The target is an RNA 2',3'-cyclic phosphodiesterase from Verrucomicrobiota. Its site is a stretch of β-strands bearing aromatic and polar side chains, bordered by loops rich in arginine and lysine.

Target sequence: MRLRLFFALWPSREEQLLFRKIADDPGLGFSARWLVPEKIHLTLAFLPSVEEERVGSLCALVERLRLPMIPLRLDRLLLQPAGREGLLWLAPNAPSPSLVQLVRSLQEGCVALDLSSGEWRRFSPHITLARHVIPPCPPDTRRKHPVVLRCLAQPIDWLVPEMALVSSEALPEGSRYTRLASWALPTTA

Starting 92-residue minibinder: MSPDQFHDVVMDLLEAVMEEMERGGVNAVEAEPVDPETLRLNKAIANRLSFVLMKLDPDYKVTLDGSKLTVTKPDGTTVEIDLVEFVKRVLQ

Modelled complex:
């Protein structure tokens, strides 16, 4: 049986609700389909087809790492163009060095396990808050890179509590996420 | 291929797939084997496209057979693209 898997930084329930409250800002001025809080996360790596027997190897990969403390200052909303609409991302101005190194270590480990063909793009940390975003001013369609819609007046200082390995299963009513494993991150300097 | 070129290829591919889906799909492509380096690139492109489509519509299926990329919508609508030719066209 083959699984659709991803590694993610996983907010606490309270943090998911906090991030979701950004939708309550009346000044946003666009329509969107907002994610339910339970689905809010920050993806580190995506593995679209993994044999179920290989899950143990992925867990062992993480357990060989020295997991870092990951503080993030989430200070902006980005629009990622996707056809005639977009994805709304909550993001930091820049990834922390510890986050960059963690993603690199995960990707290298997945390549060594023959579960990934390598990384061909820069890592751009983001938390998807909404899809089917219709912006009030259409972005330049020649460049399909994220654009800043808004800098938050009150940035969110997020000390990440855990990382998870998650399976995604498509169901008639939408995707079901199942946490296969979780690892607490250090919360003190 | 640079990270910016890779991004451009994936996002142009997304747009092409979604436009063809709106037209009812198809494009009938015969899969051809490719060299190992091209296969790695095609897999990376297919994986990134699958990730983006999952964020928009998580029921999309993306499969790769050598040069042939196949995307299937939940209603069964299918788009086939010769990924080798597509990459050449985008980077031209």
């Amino acid at each position: 049986m083959r699984l659709r898997l991803f590694f993610a930084l996983w907010p606490s329930r309270e943090e998911q609700l906090l991030f979701r409250k950004i939708a309550d800002d009346p000044g946003l001025g666009f329509s969107a389909r907002w994610l339910v809080p339970e689905k809010i996360h920050l993806t580190l790596a995506f593995l679209p087809s993994v044999e179920e027997e290989r899950v143990g190897s992925l867990c062992a990969l993480v357990e060989r790492l020295r997991l870092p403390m990951i503080p993030l200052r989430l200070d902006r909303l980005l629009l990622q163009p996707a056809g005639r609409e977009g994805l709304l991302w909550l993001a930091p101005n820049a990834p922390s060095p510890s986050l960059v190194q963690l993603v690199r270590s995960l990707q290298e480990g997945c390549v060594a396990l023959d579960l990934s063909s390598g990384e061909w793009r820069r890592f751009s940390p983001h938390i998807t808050l909404a899809r089917h975003v219709i912006p009030p001013c259409p972005p330049d369609t020649r460049r399909k890179h994220p654009v800043v819609l808004r800098c938050l007046a009150q940035p969110i200082d997020w000390l990440v509590p855990e990382m998870a390995l998650v399976s995604s299963e498509a169901l008639p009513e939408g995707s079901r996420y199942t946490r296969l494993a979780s690892w607490a991150l250090p919360t003190t300097a | 291929m640079s990270p910016d070129q890779f991004h451009d290829v994936v996002m142009d591919l997304l747009e092409a797939v979604m436009e063809e889906m709106e037209r009812g799909g198809v494009n009938a492509v015969e899969a051809e084997p490719v060299d190992p380096e091209t296969l790695r690139l095609n897999k990376a492109i297919a994986n990134r496209l699958s990730f983006v489509l999952m964020k928009l519509d998580p029921d999309y299926k993306v499969t790769l057979d050598g040069s042939k990329l196949t995307v299937t919508k939940p209603d069964g609508t299918t788009v086939e693209i010769d990924l080798v030719e597509f990459v050449k066209r985008v980077l031209q």

The binder's first helix lies against the target's Trp120, Arg122, Lys144 and Arg84, while its second reaches Phe46, Leu87, His126 and Thr128. All structures and binding changes here come from a prediction model, not from measurement. Each mutant is made from, and compared with, the incumbent, the best design so far. Substitutions are always in the binder.

The first mutant, Lys55→Ala with Asp57→Ser, gives a large predicted loss. Lys55, on the second helix, rests on the target's Leu87 and hydrogen-bonds to His126 and Thr128, whereas the loop residue Asp57 only grazes the target's Arg131. The mutant cannot be placed reliably, perhaps because alanine is too short for those contacts and cannot hydrogen-bond through its side chain.

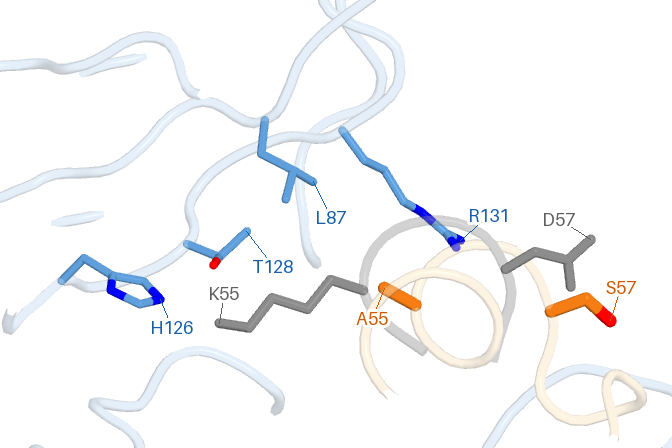
Lys55→Ala and Asp57→Ser on the earlier pose, with old side chains gray, new ones orange, and the target's Leu87, His126, Thr128 and Arg131 blue. In every panel, a dashed line is a polar contact in that particular model; some don't hold up in repeat predictions, and the text doesn't count them.

With Asp12→Glu, Glu15→Trp and Phe51→Val, computed binding goes down sharply. Asp12 forms a salt bridge with the target's Lys144, Glu15 has no steady partner, and Phe51 lies against the target's Thr43 and Phe46. Again no convincing pose emerges. Valine may leave a hollow where the ring sat, though the added tryptophan could also be responsible.

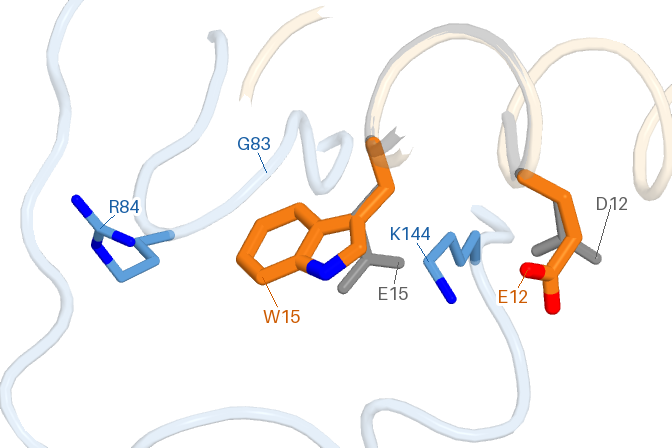
Glu15→Trp and Asp12→Glu on the earlier pose, with the target's Gly83, Arg84 and Lys144.

Met1→Ile, Glu22→Lys and Tyr60→His together score far below the incumbent. Met1 and Tyr60 merely brush the target, but Glu22, on the first helix, pairs with its Arg84. Turning that attraction into repulsion is the likeliest cause, although the mutant's placement is too uncertain to confirm it.

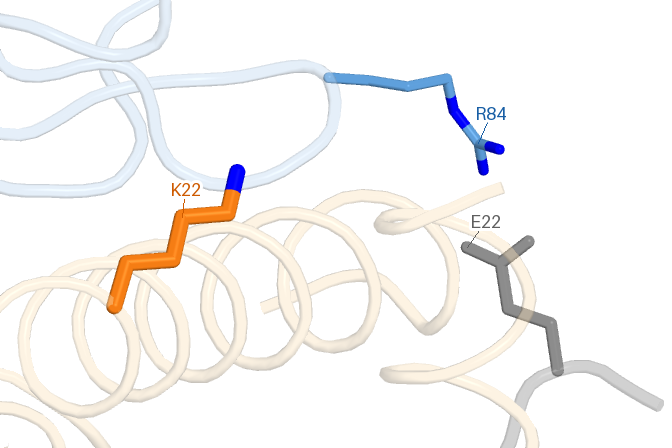
Glu22→Lys on the earlier pose, with the target's Arg84.

The combination of Met11→Tyr, Glu22→Asp and Lys55→Glu is predicted to bind more tightly and becomes the incumbent. Position 11 moves from the target's Lys144 to Gln80 and Ala82, and Asp22 preserves the salt bridge with Arg84. Glu55 retains lysine's contact with the target's Leu87 and its hydrogen bond to Thr128. An acid may suit this positively charged site better, but the credit cannot be divided among the substitutions.

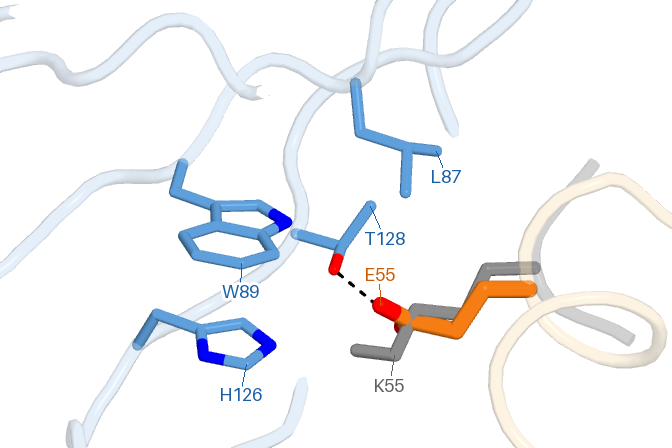
Lys55→Glu, with the target's Leu87, Trp89, His126 and Thr128.

Adding Met18→Glu and Met54→Phe brings a predicted gain, and both are carried forward. Met18 has no steady contact, whereas Glu18 engages the target's Arg84 through a salt bridge and backbone hydrogen bonds. On the second helix, Phe54 keeps methionine's contacts with the target's Arg4, Phe6 and Phe46 and extends to Ser168 and Tyr177. A broad ring plausibly fills this aromatic patch better, though either substitution could drive the gain.

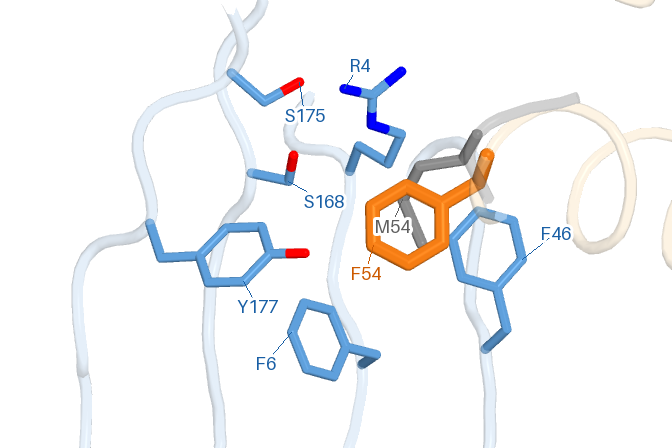
Met54→Phe, with the target's Arg4, Phe6, Phe46, Ser168 and Tyr177.

Asp12→Ser, Asp57→Glu and Ser67→Asn leave computed binding about level, so the incumbent stays. Ser12 gives up the salt bridge to the target's Lys144. In the incumbent, Asp57 pairs with the target's Arg131 and hydrogen-bonds to Ser175; the longer glutamate keeps Arg131 and exchanges Ser175 for a salt bridge with Lys39. Position 67 makes no steady contact either way. The changes may offset one another, or each may matter little.

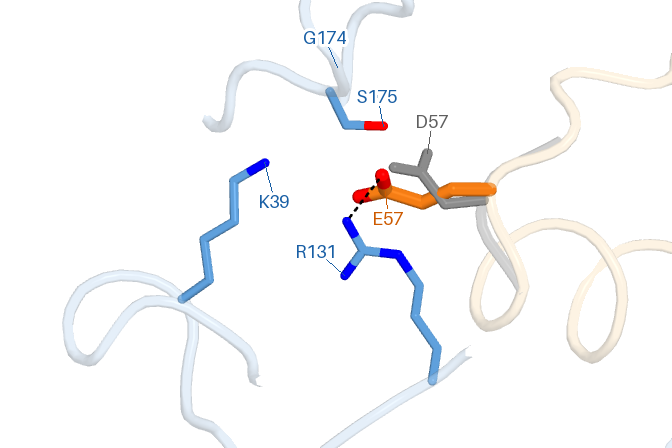
Asp57→Glu, with the target's Lys39, Arg131 and Ser175.

His7→Leu with Arg40→Leu is predicted to be very damaging. His7, on the first helix, hydrogen-bonds to the backbone of the target's Lys144 and nestles against His145. Leucine has no polar group for that bond and touches Arg122 instead. On the second helix, Leu40 loses the backbone hydrogen bond to the target's Ser117. Both helices thus give up a polar attachment, which may explain the drop.

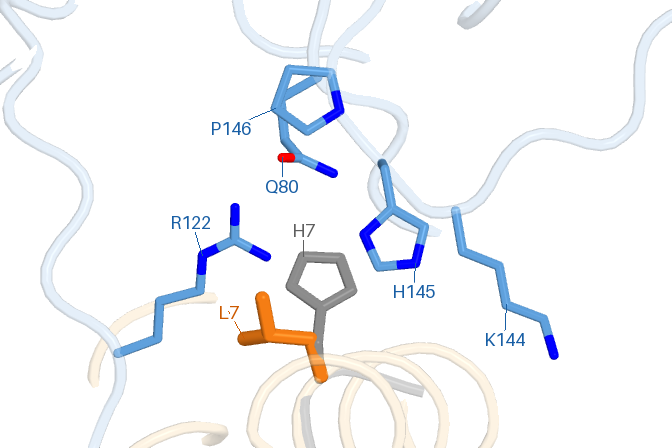
His7→Leu, with the target's Arg122, Lys144 and His145.

A large predicted loss accompanies Pro3→Ser, Lys43→Arg and Phe54→Ile. Ser3 hydrogen-bonds to the backbone of the target's Arg122 but leaves Arg121, and Arg43 hardly reaches Ser117. Ile54 still meets the target's Arg4 and Phe46 but loses Phe6, Ser168 and Tyr177. This suggests that reach and shape matter at 54, beyond hydrophobicity alone.

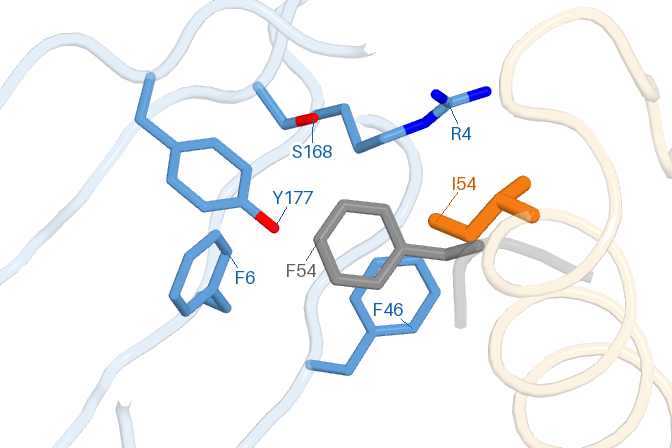
Phe54→Ile, with the target's Arg4, Phe6, Phe46, Ser168 and Tyr177.

Phe51→Tyr, Asp57→Glu and Leu69→Val are predicted to be tolerated, with no clear gain, and are not kept. Tyr51 preserves the ring's contacts with the target's Thr43 and Phe46 and hydrogen-bonds to His126. Glu57 again pairs with the target's Lys39 and Arg131, while position 69, in a binder strand, stays off the interface. Either ring appears to serve at 51, and either acid at 57.

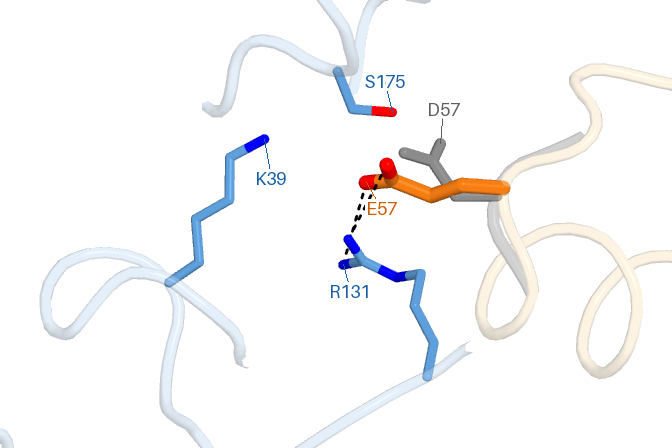
Asp57→Glu, with the target's Lys39, Arg131 and Ser175.

For Glu55→Lys with Asp59→Gly, computed binding goes down steeply. Glu55 hydrogen-bonds to the target's His126 and Thr128 in the incumbent, and the loop residue Asp59 forms a salt bridge with its Arg4. No dependable pose is found, possibly because the binder becomes more positive beside a basic surface. The starting design does dock with Lys55, however, so losing Asp59 may be an important part of the effect.

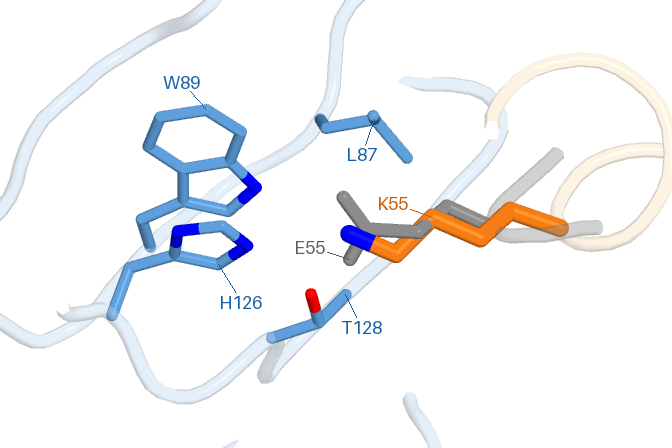
Glu55→Lys on the earlier pose, with the target's Leu87, His126 and Thr128.

The mutant carrying Arg40→Glu, Ala44→Leu and Glu55→Gln scores below the incumbent. Glu40 loses the backbone hydrogen bond to the target's Ser117, as does Leu44, although it spreads along the loop from Ser117 to Trp120. Neutral Gln55 keeps the target's Leu87 and His126 but releases Thr128. The extra packing seemingly fails to repay the lost hydrogen bonds.

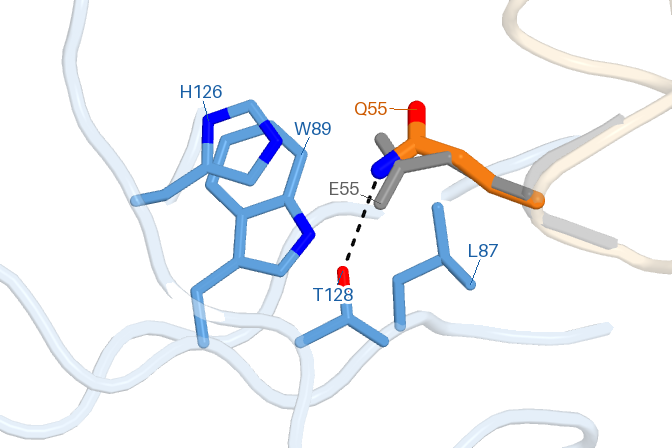
Glu55→Gln, with the target's Leu87, His126 and Thr128.

Glu18→Ala and Glu19→Gly are predicted to bind much more weakly. Ala18 loses all of glutamate's interactions with the target's Arg84, which Glu19 only skims, and the binder's Tyr11 slips off the target's Pro81 and Ala82. Losing the acid at 18 is a likely cause, though glycine may also loosen the helix.

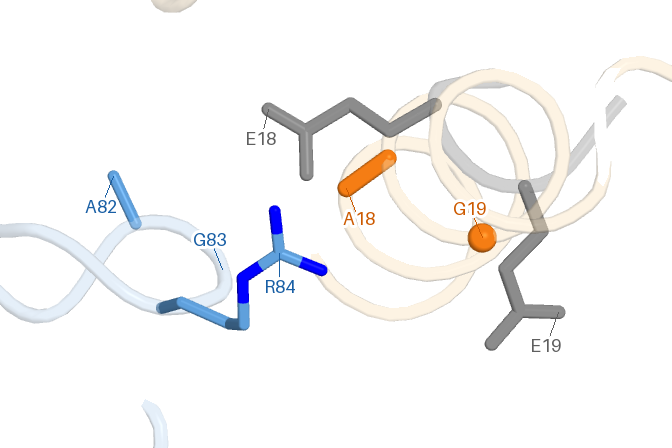
Glu18→Ala and Glu19→Gly, with the target's Ala82, Gly83 and Arg84.

Pairing Glu18→Val with Leu41→Ile produces a large predicted loss. Val18 no longer holds the target's Arg84, and Ile41 leaves its Trp120. The binder shifts, breaking the salt bridge between its Asp4 and the target's Arg122. The result again points to Glu18, although both new residues are β-branched and tend to fit helices poorly.

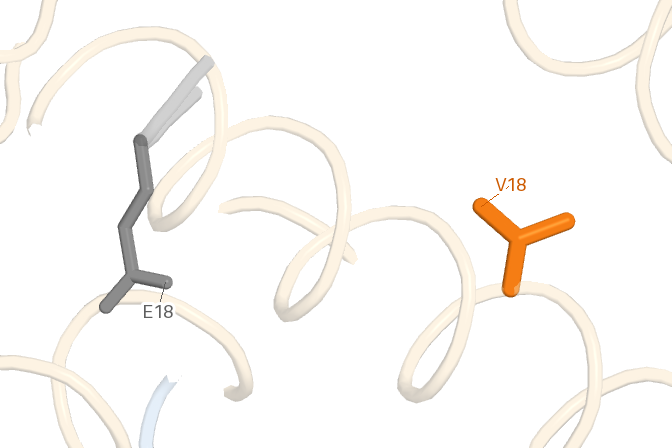
Glu18→Val, with the earlier binder laid onto the mutant's pose and no target residue near enough to be drawn.

His7→Tyr plus Leu56→Tyr scores far below the incumbent. Tyr7 abandons the target's Lys144 and His145 for Trp120 and Arg122. Leu56, at the end of the second helix, fits against the target's Ala82, Glu85 and Leu87; tyrosine keeps only Ala82 of these and hydrogen-bonds to the Gly83 backbone. The pose moves, suggesting that one or both rings are too bulky despite their new hydrogen bonds.

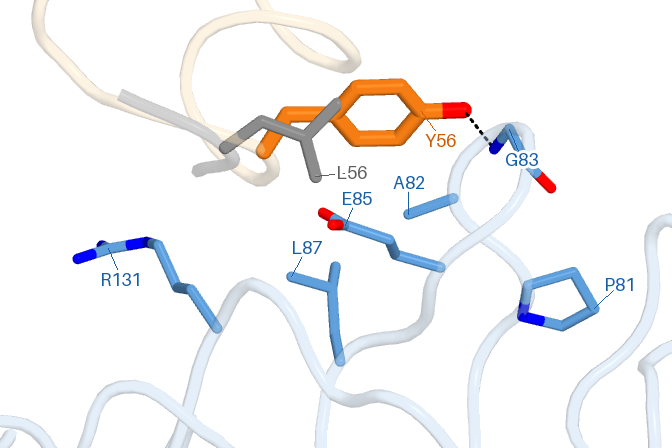
Leu56→Tyr, with the target's Ala82, Gly83, Glu85 and Leu87.

With Asp8→Asn, Leu14→Ile and Glu55→Thr, computed binding goes down. Asn8 trades a hydrogen bond to the target's His145 for contact with Lys144, and Ile14 sits more loosely against Ala82. Thr55 still touches the target's Leu87 but bonds to neither His126 nor Thr128, probably because it is too short.

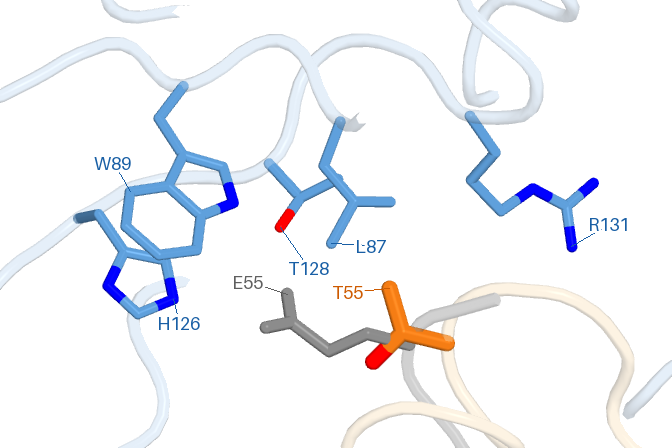
Glu55→Thr, with the target's Leu87, His126 and Thr128.

The best design overall carries Met11→Tyr, Met18→Glu, Glu22→Asp, Met54→Phe and Lys55→Glu. It scores far above the starting design, and its interface is predicted with confidence.

Final sequence: MSPDQFHDVVYDLLEAVEEEMDRGGVNAVEAEPVDPETLRLNKAIANRLSFVLFELDPDYKVTLDGSKLTVTKPDGTTVEIDLVEFVKRVLQ

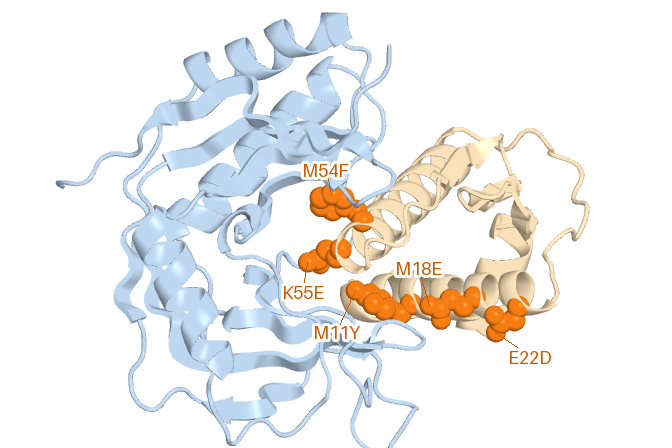
The final complex, with the target pale blue, the binder pale orange and side chains that differ from the start as orange spheres.

Because substitutions come in groups, the preference at any one position remains an inference. The predictions favor a binder that meets this target's basic residues with acids: at 18 and 22 for Arg84, at 57 for Arg131 and at 59 for Arg4. They favor aromatic rings at binder positions 51 and 54, against the target's Phe46 and its neighbors, and glutamate at 55 to reach His126 and Thr128. Around the target's Ala82, they favor the binder's Tyr11, Leu14 and Leu56, with His7 holding the target's Lys144 backbone and Arg40 and Ala44 holding Ser117. They disfavor removing or reversing those acidic charges, short side chains at 55, branched aliphatic residues at 51 and 54, leucine or tyrosine at 7, and extra bulk at 56.